Shaping a minibinder for glutamate racemase

This site on glutamate racemase from Syntrophus aciditrophicus mixes greasy leucines, valines and prolines with a tryptophan and charged glutamates. A binder has to cover the nonpolar surface without stranding polar groups away from water or a hydrogen-bond partner. Every structure and binding effect described here is computed rather than measured.

Target sequence: MNKNSPELHPIGVFDSGVGGLTVVRALMERLPFENILYFGDTARVPYGVKSVETINAYARQITEFLLRQEVKLLIIACNTMAAVARQSVESLSPVPVLDVIDAGARRAVAETRTHSVGVIGTPTTINSNAYARAICRLAPETRIFSQACALLVPLVEEGWLDHPVTRLTAQEYLRPVLAEHIDTLVLGCTHYPLLKALLQDVAGPDIHLVDSAEAMADATAELLQVQHLTNPERIPPEYRFYVTDVPLRFQQIGERFLGRSLPGVERVQL

Starting binder, 77 residues: MEELLFAFVRHFFKNKEESEERLKEAIKRAKDSGEEVTVELELKSKQTGNPYLLTITLRKADDGELEADIDLQRLDQ

Here is the predicted structure of the unmutated complex.
Amino acid sequence: MNKNSPELHPIGVFDSGVGGLTVVRALMERLPFENILYFGDTARVPYGVKSVETINAYARQITEFLLRQEVKLLIIACNTMAAVARQSVESLSPVPVLDVIDAGARRAVAETRTHSVGVIGTPTTINSNAYARAICRLAPETRIFSQACALLVPLVEEGWLDHPVTRLTAQEYLRPVLAEHIDTLVLGCTHYPLLKALLQDVAGPDIHLVDSAEAMADATAELLQVQHLTNPERIPPEYRFYVTDVPLRFQQIGERFLGRSLPGVERVQL
Amino acid sequence: MEELLFAFVRHFFKNKEESEERLKEAIKRAKDSGEEVTVELELKSKQTGNPYLLTITLRKADDGELEADIDLQRLDQ
Repeated sequence: MNKNSPELHPIGVFDSGVGGLTVVRALMERLPFENILYFGDTARVPYGVKSVETINAYARQITEFLLRQEVKLLIIACNTMAAVARQSVESLSPVPVLDVIDAGARRAVAETRTHSVGVIGTPTTINSNAYARAICRLAPETRIFSQACALLVPLVEEGWLDHPVTRLTAQEYLRPVLAEHIDTLVLGCTHYPLLKALLQDVAGPDIHLVDSAEAMADATAELLQVQHLTNPERIPPEYRFYVTDVPLRFQQIGERFLGRSLPGVERVQL
Repeated sequence: MEELLFAFVRHFFKNKEESEERLKEAIKRAKDSGEEVTVELELKSKQTGNPYLLTITLRKADDGELEADIDLQRLDQ
């Protein structure tokens, strides 16, 4: 096969750590014949406490690495990087760039019937106002209520997905947003799909949860179709996983996020 | 809020006796003085042993209820 056929090239997905594997899982399910390269910058987490300048420098390094792998599309799976580094990535990239914030915002606008939308995420994501701007650009009449949820990422990474402490934490975080009578809640972090059932139970049955990983997978499928980049081969795809560090218990944690057996990871230095 | 803070310290971390006492003192100071109080606790996860810095900033809101800003930072990253 001619390597100059861009539709055969892999989708590049990157995140600050392991959380972006929820996006990879959604892509695998939605696009079972696409090759995927994942990059997780595990040596330099957490990104949520870094300056915007540092996050942009890291995003540029990661982008350059993935472009050398000849990806056909770049996906910014990290909500924090999507919020503050999208332009740095796009300015370097000769291929299309998608991010989870735009995908989540589009899905939220499509799903809301009352035009009252809640957004939860990391402090950096929420304080950037990136979801509110993305939603407002698409549907200026939408009321948006945001809540930073600093404790949810650590709880997920420790495996406390159905623990009473996690439930109490979710209740405290969701209470002010739910009081605004939203009909749609955006899960603005790659970790939060693992809490989806708990968050649904706390929010109640009438609130639509927008899963940013599922929204990203649908947006990716649409872009590949429109740009004629869908891989036409019906053969088992190749999945490659790059990280900058392999911490203790990495395999176990990664499999939790991916929802399946994680193939060997390749450690790289940027 | 107070219930969440103690549940978190008691159930998420090892070595909680001194940390609970420091949290109790900080809560009392915030309620009694009305001033903002910050407490930092270095704790290890009960499940994984991972070290964390738990930072809690407490204040009494206008309605008399206790408010907290909570941050949890992994120390080995």

The binder's first helix initially lies against the target's Leu151, Leu155, Trp160, Val165, Leu168, Thr169 and Glu172. Its Ser45, Gln47, Thr48, Asn50 and Tyr52 hydrogen-bond to the target's Glu158. Each variant makes one swap in the binder and is compared with the running best.

Would I regret ordering Leu72→Ile? No, predicted binding improves. On the third strand, isoleucine keeps leucine's contacts with the target's Leu151 and Pro154, while the binder's Phe12 and Tyr52 now also reach Pro154. The different branching may let these neighbors settle around the proline. Ile72 joins the running best.

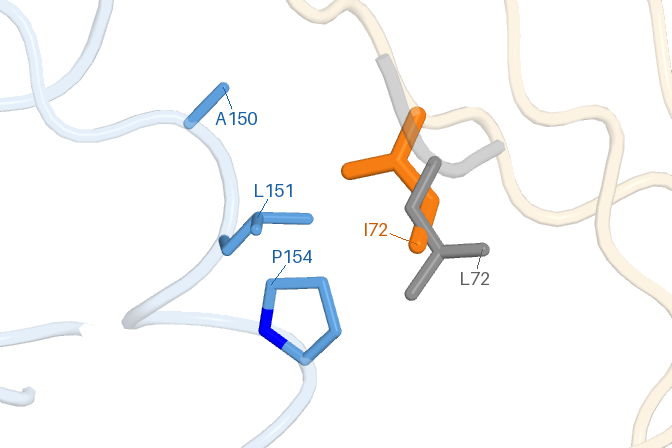
Leu72→Ile beside the target's Ala150, Leu151 and Pro154, with the old side chain gray, the new one orange and target residues blue. These views use one predicted model apiece and draw its polar contacts as dashes; the text follows the consensus of the predictions, so the two can differ.

After Ile70→Tyr, how well does the binder bind? Probably far less well. Isoleucine, on the same strand, rests against the target's Leu151. Tyrosine adds the target's Tyr173, but a backbone hydrogen bond from the binder's Met1 to the target's Glu172 is lost. The bulky ring may nudge the binder out of place. Ile70 stays.

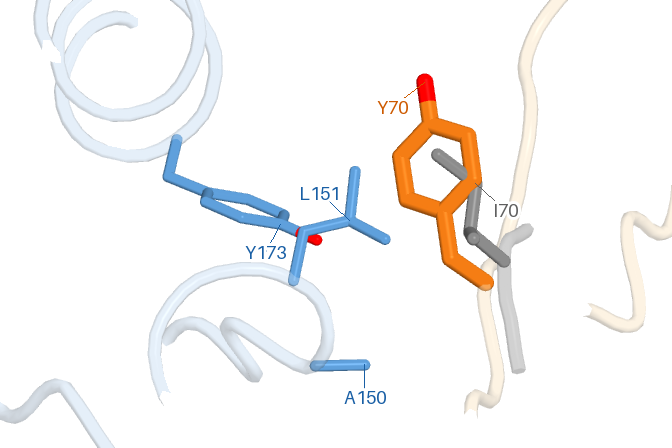
Ile70→Tyr with the target's Ala150, Leu151 and Tyr173.

If we introduce Gln77→Leu, should we expect an improvement? No, expect a decline. The terminal glutamine leans on the target's Val45, whereas leucine hardly reaches it. A greasier side chain presumably gains little if left exposed, so Gln77 remains.

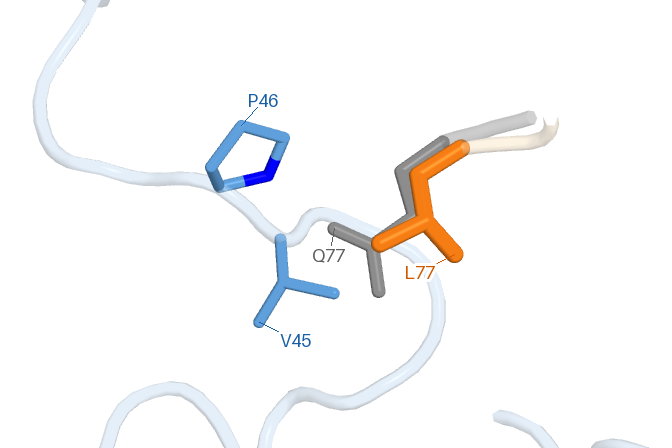
Gln77→Leu near the target's Val45 and Pro46.

How would His11→Ser change the interaction? It is predicted to strengthen it. Histidine, in the first helix, touches the target's Trp160 and Val165, and serine retains only Trp160. The lost contact doesn't explain a gain, though a smaller side chain may relieve crowding. Ser11 is carried forward.

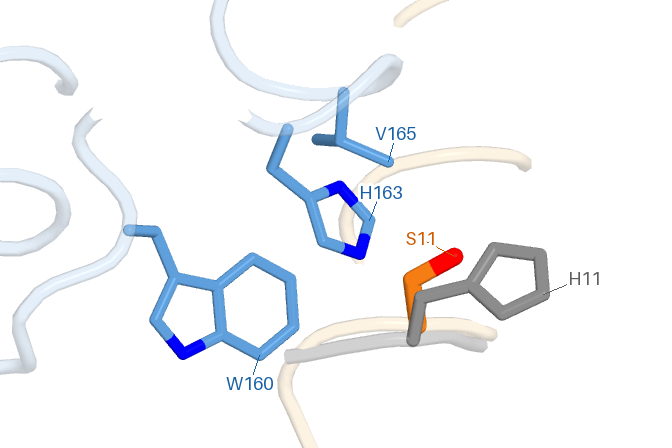
His11→Ser with the target's Trp160, His163 and Val165.

Is Phe8→Lys an order I'd regret? Probably, as predicted binding gets much worse. Phenylalanine in the first helix covers the target's Leu151, Leu155 and Val165. With lysine, no reliable bound arrangement emerges, so its contacts are unknown. Replacing a ring with a charge on this greasy patch is the likely cause. Phe8 stays.

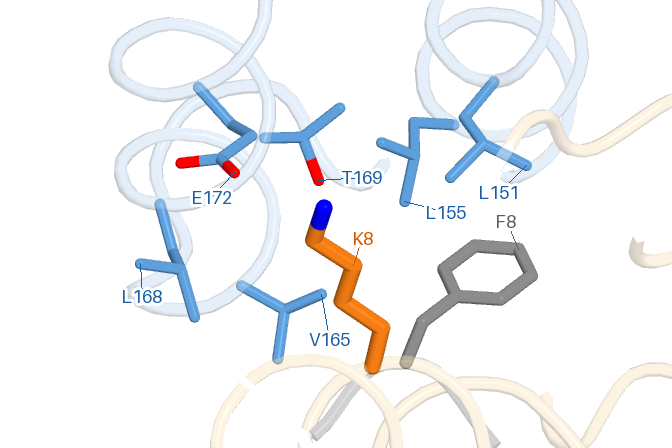
Phe8→Lys laid onto the earlier design's pose, with the target's Leu151, Leu155, Val165, Leu168, Thr169 and Glu172.

How well does the binder hold on after Phe12→Tyr? Far less well, by prediction. One helical turn beyond Phe8, this ring sits among the target's Pro154, Leu155, Glu158 and Trp160. Tyrosine loses Pro154 and Glu158, and the binder's Tyr52 stops resting against Glu158. There seems to be no room for the hydroxyl, and Phe12 is kept.

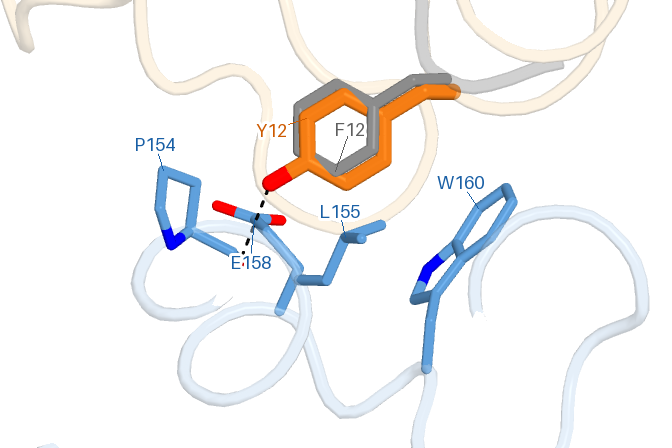
Phe12→Tyr among the target's Pro154, Leu155, Glu158 and Trp160.

Should we expect Ser11→Asn to improve the binder? No, expect no meaningful change. Asparagine keeps serine's contact with the target's Trp160 and adds His163 and Val165. A modest polar group appears to be tolerated, but the extra reach brings no evident benefit. The running best keeps Ser11.

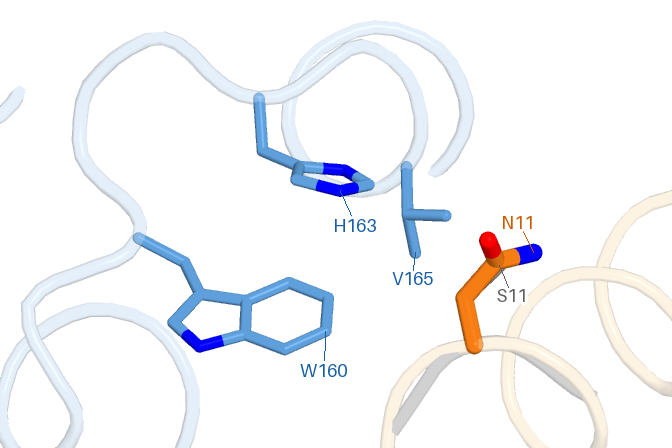
Ser11→Asn with the target's Trp160, His163 and Val165.

What would Ser45→Thr do to the interaction? It would likely weaken it. Both residues hydrogen-bond from the first strand to the target's Glu158. Threonine also presses against that glutamate, while the binder's Tyr52 loses its packing there. The added methyl may crowd this polar cluster, so Ser45 stays.

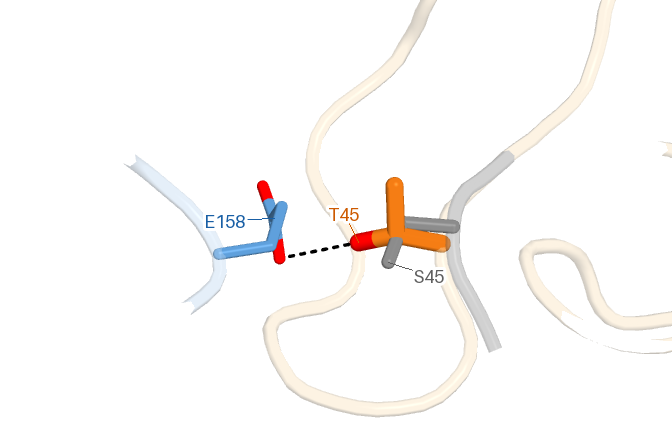
Ser45→Thr beside the target's Glu158.

Would I be sorry to have ordered Ser11→Tyr? Probably, since modelled binding gets worse. Tyrosine adds the target's Val165 to serine's Trp160 contact, recreating the contacts histidine made. A ring may simply be too bulky here. Ser11 remains.

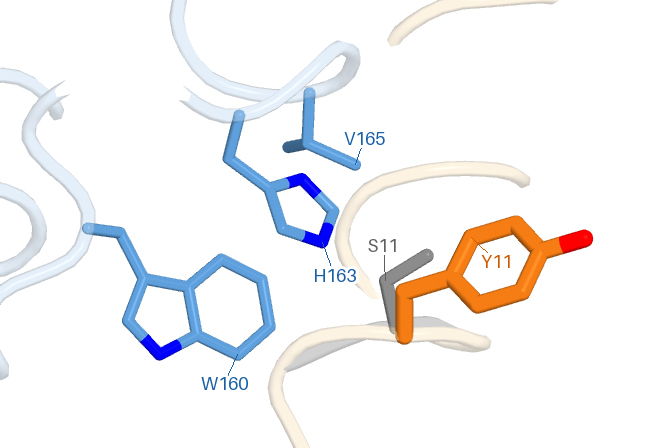
Ser11→Tyr with the target's Trp160, His163 and Val165.

After Ser11→Trp, how well does the binder bind? Probably less well than before. The new side chain meets the target's His163 and Val165 but gives up Trp160. Histidine, tyrosine and tryptophan all trail serine while asparagine roughly matches it, suggesting limited room. Ser11 is retained.

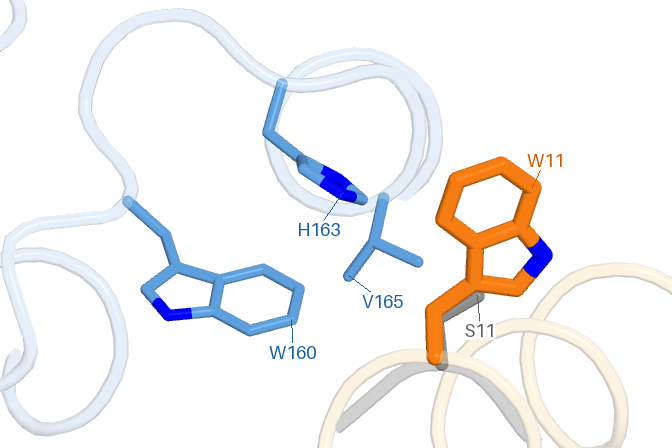
Ser11→Trp with the target's Trp160, His163 and Val165.

If we introduce Phe12→Met, should the binder improve? No, a decline is expected. Methionine keeps the target's Pro154, Glu158 and Trp160 but misses Leu155. Farther off, the binder's Met1 loses its bond to the target's Glu172, and its Glu3 leaves the target's Leu168. Alongside the tyrosine result, this suggests the pocket needs phenylalanine's particular shape. Phe12 stays.

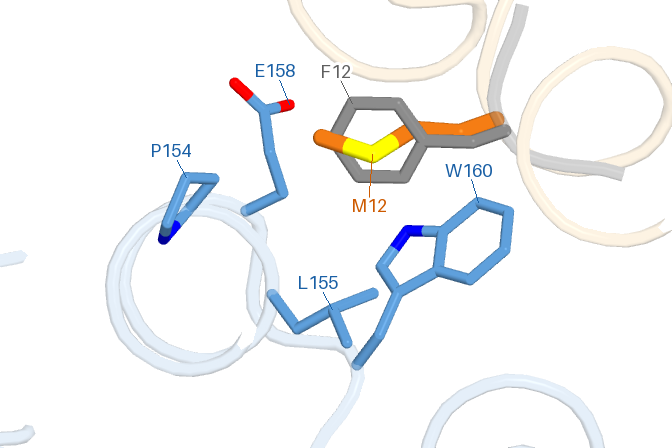
Phe12→Met among the target's Pro154, Leu155, Glu158 and Trp160.

How would Met1→Lys affect the interaction? It is predicted to weaken it greatly. Lysine might be expected to pair with the target's Glu172, yet it only grazes it. Methionine's backbone hydrogen bond to that glutamate disappears, as does the contact between the binder's Glu3 and the target's Leu168. The start of the helix may have shifted. Met1 is kept.

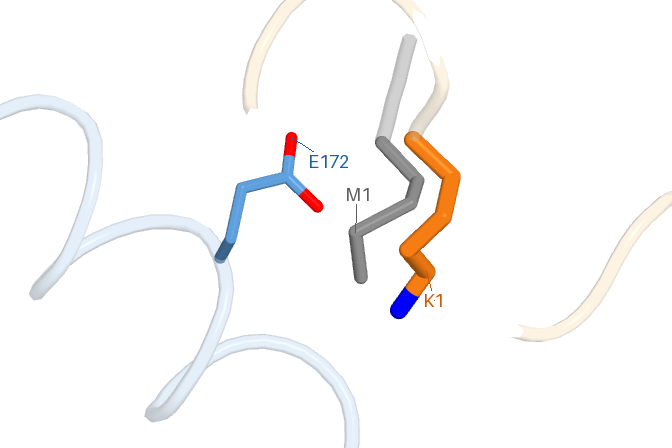
Met1→Lys near the target's Glu172.

Is Leu4→Met something I'd regret ordering? No, computed binding improves. Leucine in the first helix contacts the target's Leu168, Thr169 and Glu172. Methionine holds these and extends to Leu151, probably because its longer, flexible chain can reach into the nonpolar patch. Met4 enters the running best.

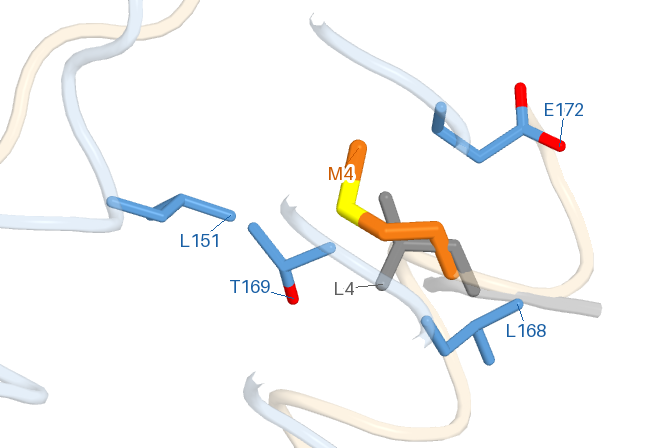
Leu4→Met with the target's Leu151, Leu168, Thr169 and Glu172.

With Asp71→Glu, how well does the binder bind? Probably about as well as before. Either acid on the third strand only brushes the target's Ala150, so the extra length apparently finds nothing to engage. Asp71 stays.

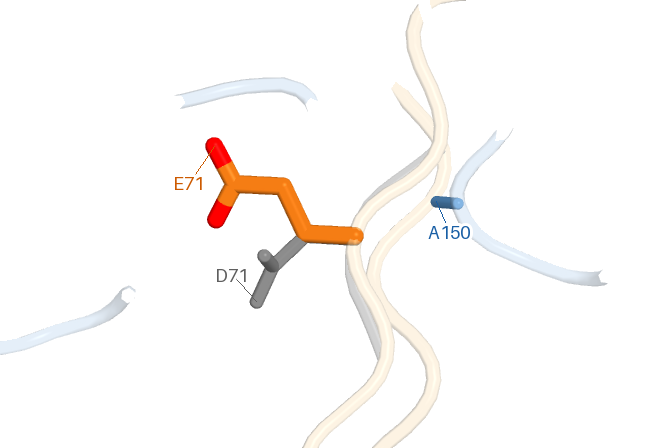
Asp71→Glu near the target's Ala150.

The best design overall carries Leu4→Met + His11→Ser + Leu72→Ile. It is predicted to bind far better than the start, with a confidently modelled interface.

Final binder: MEEMLFAFVRSFFKNKEESEERLKEAIKRAKDSGEEVTVELELKSKQTGNPYLLTITLRKADDGELEADIDIQRLDQ

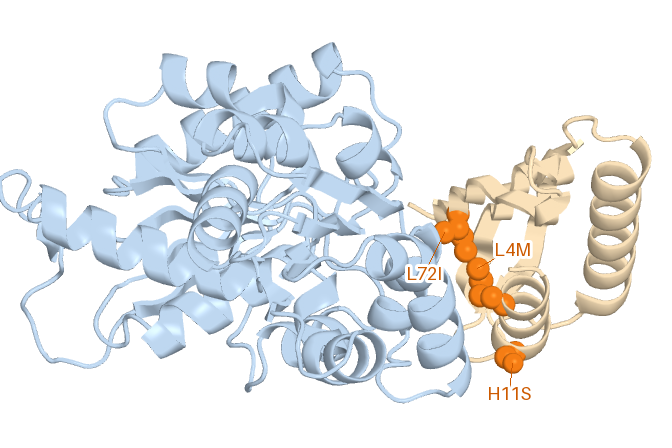
The whole final complex, with the target pale blue, the binder pale orange and side chains that differ from the start as orange spheres.

The predictions favor a closely fitted nonpolar core. The binder's Phe8 and Phe12 cover the target's Leu155 and its neighbors, while Met4, Ile70 and Ile72 gather around the target's Leu151. Beside this core, the binder's Ser45, Gln47, Thr48, Asn50 and Tyr52 supply hydrogen bonds to the target's Glu158, and a small polar residue suits binder position 11 next to the target's Trp160. At the chain ends, Met1 and Gln77 are preferred to the replacements tried.

The predictions disfavor lysine at binder positions 1 and 8, rings at 11, tyrosine or methionine at 12, an extra methyl at 45 and tyrosine at 70. Touching more of this target appears to help only when the side chain fits and leaves existing contacts intact.